The binder covers a largely helical surface of the TetR-like C-terminal domain-containing protein from Microbispora bryophytorum, where aromatic and aliphatic side chains lie among polar and charged ones. It is a 63-residue minibinder whose first helix makes most of the contacts, while its second adds packing and polar links.

Target sequence: MRETADPVTDLMALCRAYRRNALANTSLYATMLGFTPTSDDQRWGAQALQAPLSAIRRCLASGRFRPAEPLLLAHQAWCGVHGLVTLEFGGYFFPSSLAEQCFEGLLRDFAVGAGDTVEAAARSLEASRSSRPGPAAAV

Starting binder: MSKKEKKKEELKKLKKKLRKVAYEFQDALMKSGVSEDPEKWEKKAKKLEKEDEKLQKKIDELQ

Modelled complex:
Amino acid sequence: MRETADPVTDLMALCRAYRRNALANTSLYATMLGFTPTSDDQRWGAQALQAPLSAIRRCLASGRFRPAEPLLLAHQAWCGVHGLVTLEFGGYFFPSSLAEQCFEGLLRDFAVGAGDTVEAAARSLEASRSSRPGPAAAV
Amino acid sequence: MSKKEKKKEELKKLKKKLRKVAYEFQDALMKSGVSEDPEKWEKKAKKLEKEDEKLQKKIDELQ
């Protein structure tokens, strides 16, 4: 199974999977937050980022995103999703339905801020709601 | 080798194991979005959750 033809959809689907699985395992997520990274942890974290980096590099190569440092974009996306997830499982959204709206807005605004058009970002956002990244694109 | 020194060494070992569990979770979390078998990731996460709980209990008993 391949990545889709739409790299922005793929990036957004990665973020959705991250959020869904972090919220399903909040005790582990809290344990993960409890450690100060060592240099070994940072190296392993960089290896873990290769999947989102691959998606971002495809977004850049397609011309959908303006030229930018892929690692910076990956960290910016991570900051947004991490912050939302942390606030969400901490119970800080009032009403709780705002968490979903905020997440959708984060994904859309990230893509547009990176250079995507509003219309293309909206199409990719919709497509990502039913998309699950296919097998083995990252061999 | 005092009992206190052995207890301190055991605590260090447990915290190192807990750090590895946390790190494996971070790796699995990032891979869940590109996995050929996302259910395999979910099963691994639940296994890590059980290991996390076990290690936390042992650490609490020593402190």

All structures and binding effects here are model predictions, so experiments might show something different. Each design mutates the running best, initially the starting binder.

## Design 1

Could Met30Lys/Pro38Asn give the binder a tighter hold on the target?

No, the predicted hold is far looser. Binder Met30 lies against target Tyr18, Ala48, Leu49 and Trp78, whereas Pro38 has no lasting contact. The variant cannot be placed reliably. Burying a charge in that hydrophobic patch is a plausible cause, though neither mutation is tested alone.

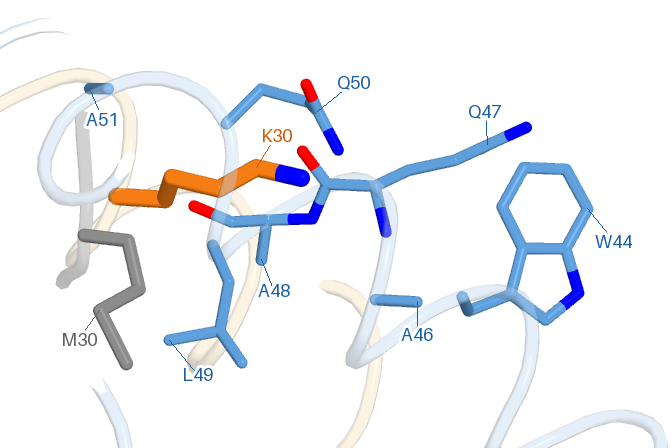
Met30Lys overlaid on the earlier pose near target Ala48 and Leu49, with the old side chain gray, the new one orange and target residues blue. Throughout, dashed lines are the polar contacts of just the one model drawn; the discussion ignores those that don't recur across predictions.

## Design 2

Does Phe25Tyr/Asp27Phe hurt or help binding?

It hurts predicted binding badly. Binder Phe25 nestles among target Asn25, Leu28, Tyr29 and Met32, while Asp27 only grazes target Ala48. An added hydroxyl may fit poorly at position 25, but no dependable complex emerges to show it.

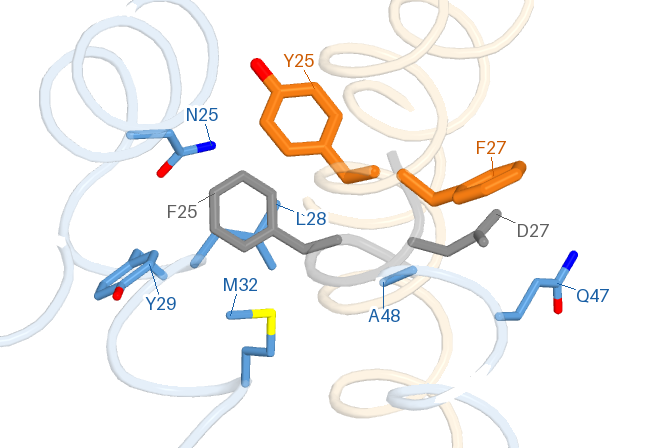
Phe25Tyr/Asp27Phe with target Asn25, Leu28, Tyr29, Met32 and Ala48.

## Design 3

Does Leu18Lys/Lys46Phe gain or lose affinity compared with the running best?

It loses much of its predicted affinity, and its placement becomes uncertain. Binder Leu18 rests on target Thr31 and Phe35, and Lys46 hydrogen-bonds to the backbone of target Ala24. Lysine probably suits the first site poorly, and a phenylalanine side chain cannot donate that bond.

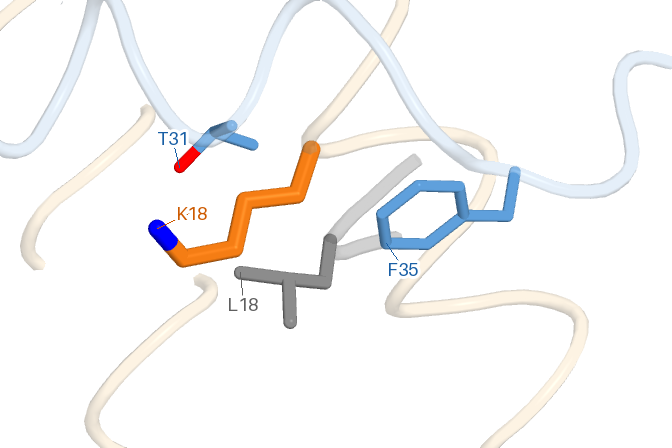
Leu18Lys beside target Thr31 and Phe35.

## Design 4

Does the binder bind better with Ser32Asp/Val34Gln?

No, predicted binding is about the same, and the mutations are not kept. Binder position 32 trades a hydrogen bond to target Asn21 for contact with Ala17. Position 34 leaves target Leu14 and Ala51 to brush Arg20 and Asn21. This end of the helix seems to tolerate polar replacements.

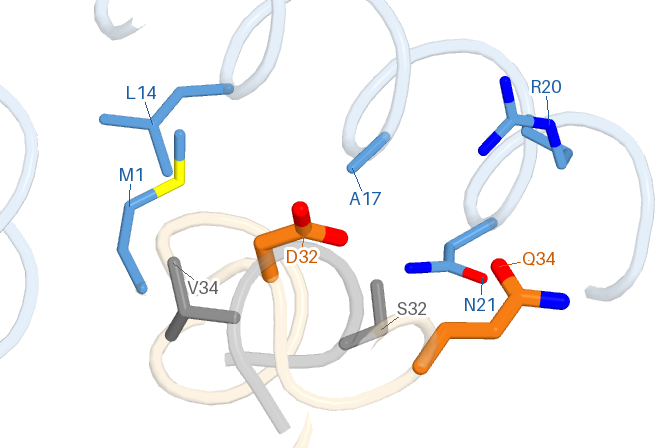
Ser32Asp/Val34Gln near target Leu14, Ala17, Arg20 and Asn21, with the old binder overlaid on the new pose.

## Design 5

Could Phe25Tyr/Val34Leu tighten the binder's hold?

No, the modelled hold is looser. Binder Tyr25 keeps only target Leu28 among its former partners, and Leu34 retains target Leu14 while exchanging Ala51 for Asp10. The binder shifts: its Lys16 reaches target Asp40 and Trp44, but its Leu18 and Ala22 leave target Phe35. The lost packing may outweigh the gains.

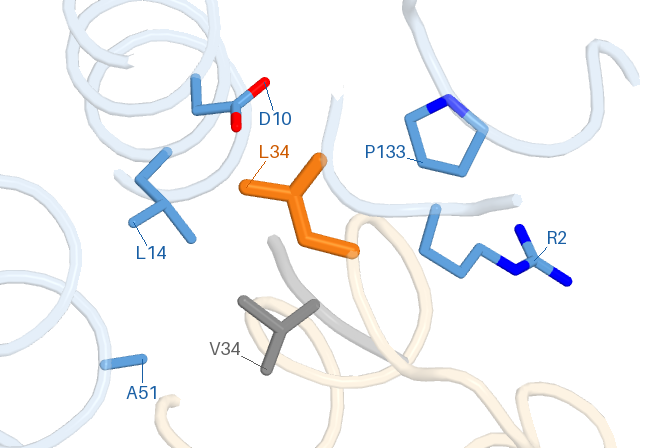
Val34Leu with target Asp10, Leu14 and Ala51.

## Design 6

Does Glu49Tyr/Gln56Met help binding or hurt it?

It hurts greatly in the prediction. Binder Glu49 leans on target Leu28, and Gln56 skims target Thr31. The variant yields no trustworthy arrangement, and these modest contacts do not explain so large a loss.

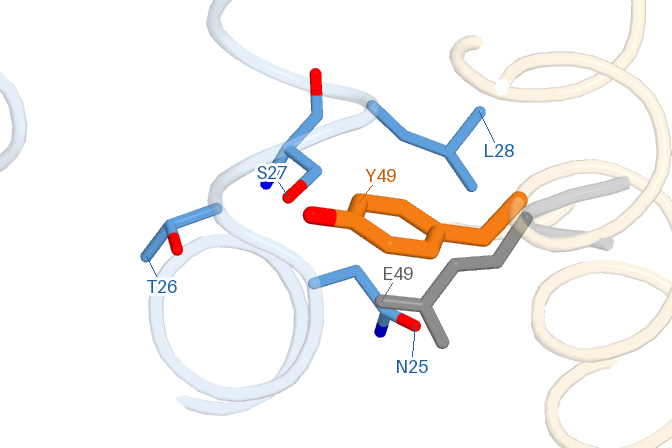
Glu49Tyr overlaid on the earlier pose beside target Asn25, Ser27 and Leu28.

## Design 7

Is affinity gained or lost with Glu36Asp/Lys46Glu?

Computed affinity falls steeply, with no clear binding mode. Binder Glu36 hardly meets the target, but Lys46 donates a hydrogen bond to the backbone of target Ala24, which glutamate cannot supply. Both replacements of Lys46 accompany large losses, hinting that this bond matters, although each comes with another mutation.

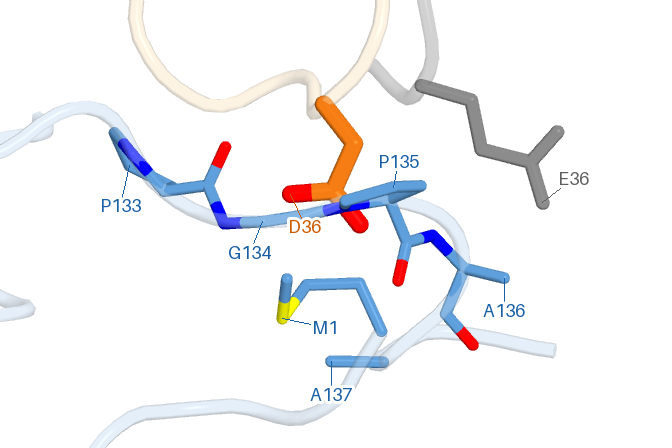
Glu36Asp overlaid on the earlier pose near target Pro135 and Ala136.

## Design 8

Does Leu18Asn/Gln26Met make the binder bind better?

No, predicted binding is worse. Binder Met26 keeps glutamine's contact with target Met32 and adds Tyr18, Ala22 and Tyr29. However, binder Asn18 holds only target Thr31, losing Phe35, as do binder Arg19 and Ala22. Uncovering that ring may cost more than methionine recovers.

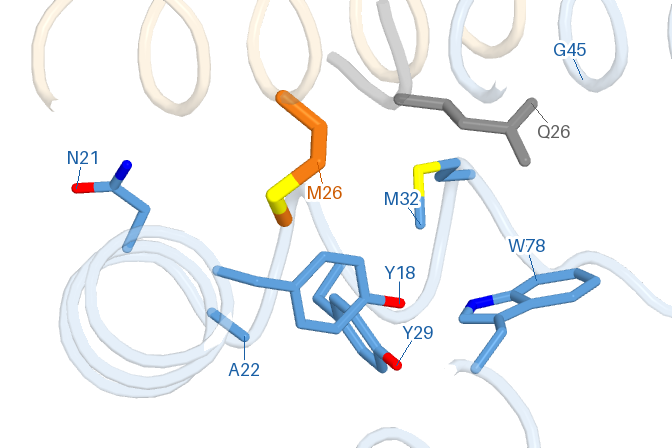
Gln26Met among target Tyr18, Ala22, Tyr29 and Met32.

## Design 9

Could Leu18Asn/Glu42Gln produce a firmer hold?

No, a far looser hold is predicted, without a credible docked structure. Binder Leu18 again turns polar, and neutralizing Glu42 removes its salt bridge to target Arg132. Either could contribute.

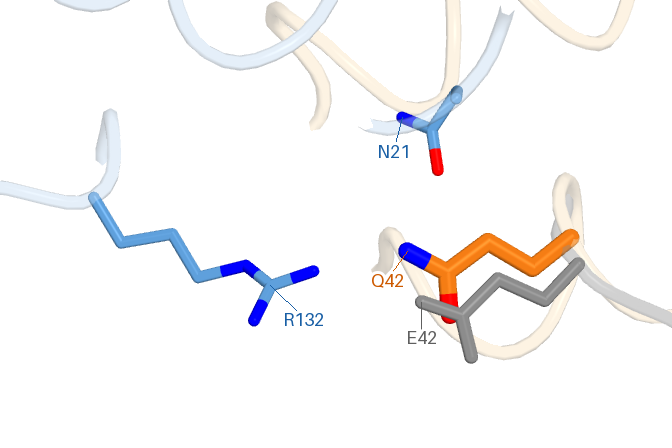
Glu42Gln overlaid on the earlier pose near target Asn21 and Arg132.

## Design 10

Is binding hurt or helped by Arg19Lys/Glu36Arg?

Modelled binding is severely hurt, and the binder's position is unresolved. Binder Arg19 touches target Phe35, hydrogen-bonds to the Thr36 backbone and forms a salt bridge with Asp41. Lysine keeps the charge but lacks the flat, branched tip that may allow all this at once. The charge reversal at peripheral binder position 36 could also matter.

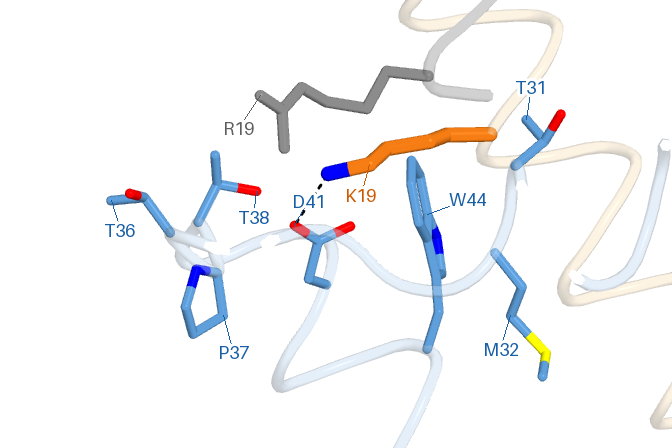
Arg19Lys with target Thr36, Thr38, Asp41 and Trp44.

## Design 11

Does Ala22Trp/Leu29Ala gain or lose affinity against the running best?

It gains predicted affinity and becomes the running best. Binder Ala22 touches target Thr31, Met32 and Phe35, whereas tryptophan spreads across Leu28, Tyr29, Met32 and Phe35. Binder Ala29 gives up leucine's packing against target Tyr18, Ala22 and Tyr29, but stays on Asn21 and adds a backbone hydrogen bond to it. Trimming one side chain may make room for enlarging the other, so the credit belongs to the pair.

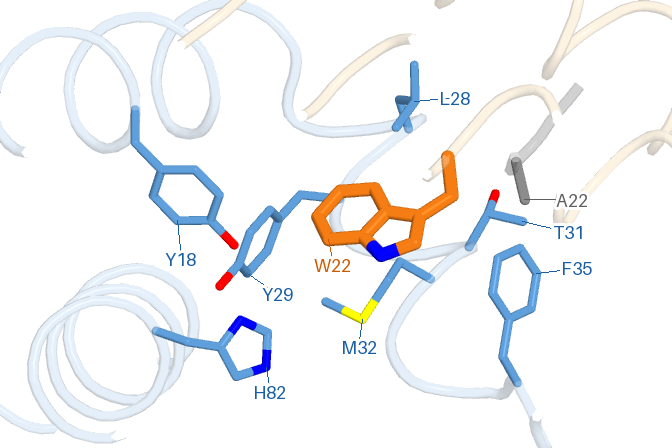
Ala22Trp among target Leu28, Tyr29, Met32 and Phe35.

## Design 12

Does the binder bind better with Arg19Phe/Ala45Leu?

No, it is predicted to bind far worse and finds no convincing placement. In the running best, binder Arg19 pairs with target Asp41 and hydrogen-bonds to Thr38, neither of which phenylalanine can do. Binder Ala45 just reaches target Asn21 and Asn25, where leucine might be awkward.

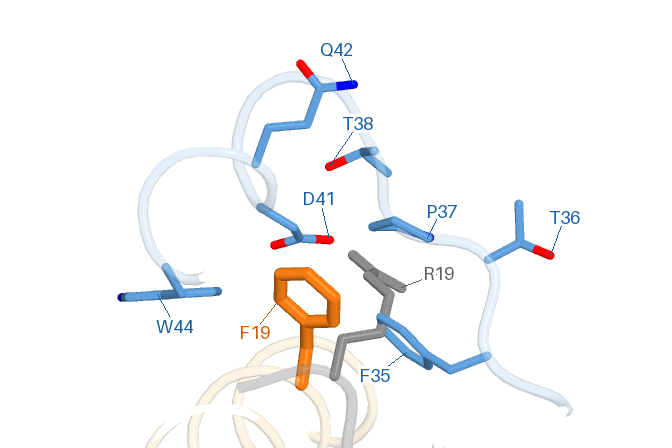
Arg19Phe near target Phe35, Thr38 and Asp41.

## Design 13

Could Lys20Arg/Ala45Leu strengthen the hold on the target?

No, the computed hold is much looser. Binder Arg20 lies on target Trp44 just as lysine does, and Leu45 meets target Pro135, while binder Trp22 loses target Phe35. Appearing in consecutive large losses makes Ala45Leu suspect, but the contacts offer no clear cause.

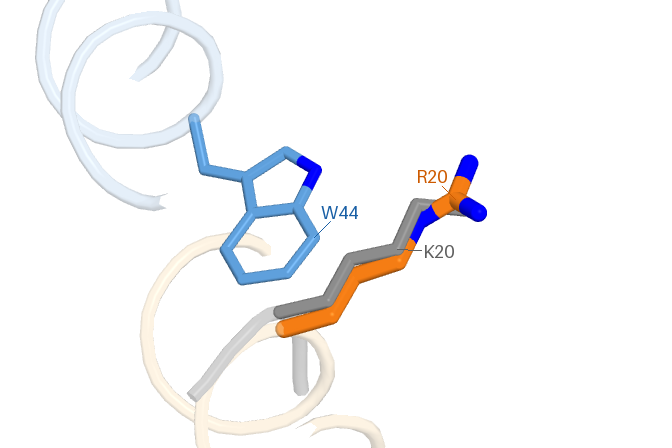
Lys20Arg beside target Trp44.

## Design 14

Does Trp22Val/Glu49Met hurt or help binding?

It hurts predicted binding heavily. Binder Val22 keeps target Leu28 and Met32 but misses Tyr29 and Phe35. Binder Met49 loses glutamate's hydrogen bonds to target Thr26 and Ser27 and merely grazes Asn25. The binder also shifts, plausibly because a hydrophobic anchor and a polar one weaken together.

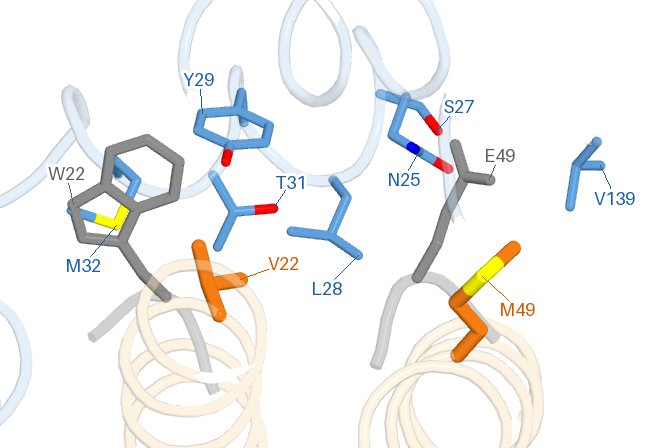
Trp22Val/Glu49Met with target Asn25, Ser27, Leu28, Tyr29 and Met32.

## Design 15

Does affinity rise or fall with Glu42Trp/Gln56Phe?

Predicted affinity falls sharply. Binder Glu42, now paired with target Arg20, gives up that salt bridge as tryptophan settles on target Asn21 and Ala24. Binder Phe56 rests on target Thr31, but binder Glu49 and Glu53 lose contacts with target Leu28 and Ser27, respectively. Aromatic bulk seems a poor substitute for this helix's polar links.

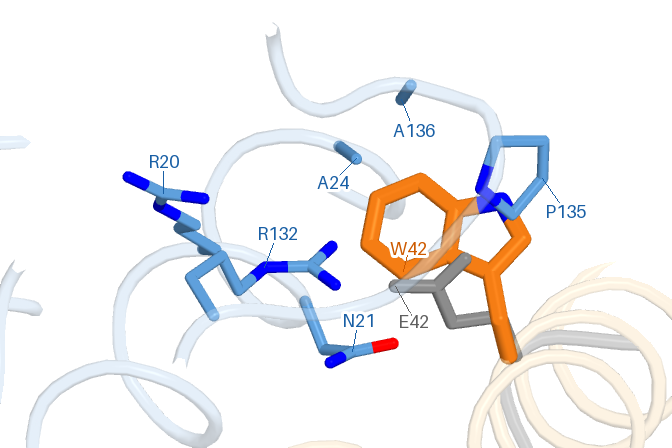
Glu42Trp near target Arg20, Asn21 and Ala24.

## Design 16

Is binding better with Phe25Val/Glu42Tyr?

No, it is expected to be far worse, and the modelled complex is unreliable. Binder Phe25 spans target Asn21, Ala22, Asn25 and Leu28, probably beyond valine's reach. Tyrosine at binder position 42 also forfeits the salt bridge to target Arg20.

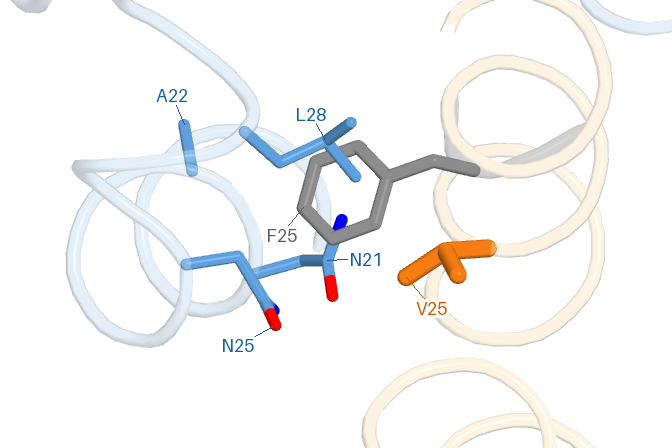
Phe25Val with target Asn21, Ala22, Asn25 and Leu28.

## Design 17

Could Lys16Arg/Met30Trp give the binder a tighter hold?

Yes, the predicted hold is tighter, and both mutations are kept. Binder Trp30 retains methionine's current partners, target Tyr18 and Pro52, adds Leu14, Cys15 and Trp78, and hydrogen-bonds to the Ala48 backbone. Binder Arg16 stays on target Trp44 but loses lysine's salt bridge to Asp40. Fuller packing of the hydrophobic patch is the likelier explanation, though the mutations are not separated.

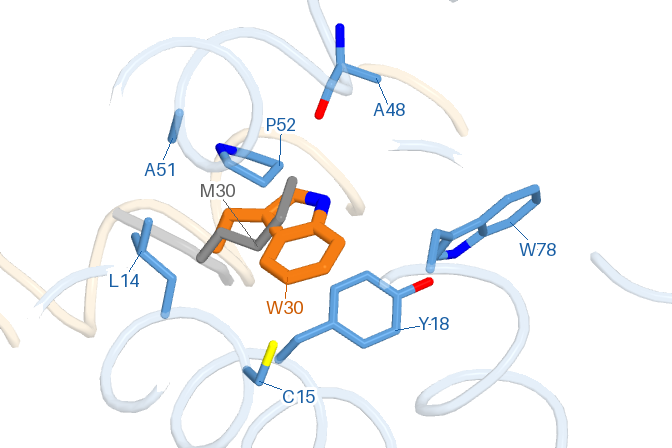
Met30Trp among target Leu14, Cys15, Tyr18, Ala48, Pro52 and Trp78.

## What does this target want from a binder?

The best design overall carries Lys16Arg/Ala22Trp/Leu29Ala/Met30Trp. It is predicted to bind far better than the starting binder, with a confidently modelled interface.

Final binder: MSKKEKKKEELKKLKRKLRKVWYEFQDAAWKSGVSEDPEKWEKKAKKLEKEDEKLQKKIDELQ

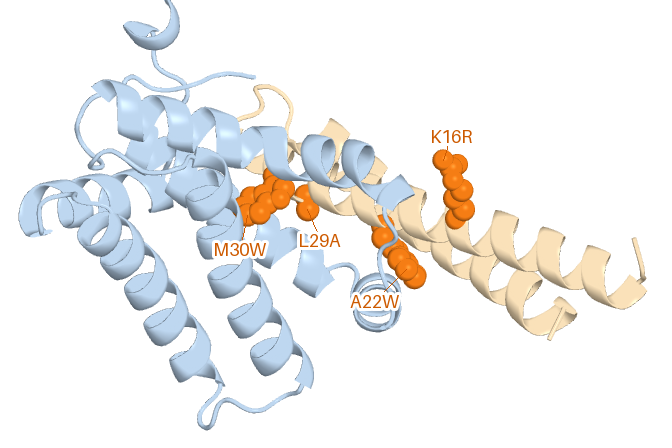
The whole final complex, with the target pale blue, the binder pale orange and side chains that differ from the start as orange spheres.

The predictions favor large aromatics on the binder's first helix: Trp22 over target Leu28, Met32 and Phe35, Phe25 against target Asn25, Leu28 and Tyr29, and Trp30 by target Tyr18 and Trp78. A small alanine at binder position 29 accompanies them.

Around this core they favor specific polar partners. Binder Arg19 pairs with target Asp41, while binder Arg16, Lys20 and Tyr23 cover target Trp44. On the binder's second helix, Glu42 pairs with target Arg20, Lys46 bonds to the backbone of target Ala24, and Glu49 and Glu53 bond to target Ser27.

The predictions disfavor designs with lysine at binder position 30, valine at 22, tyrosine or valine at 25, a polar residue at 18, leucine at 45, or replacements of Arg19, Glu42, Lys46 or Glu49. Since mutations always come in pairs, each preference is an inference, but together they suggest filling the hydrophobic center while preserving the charged rim.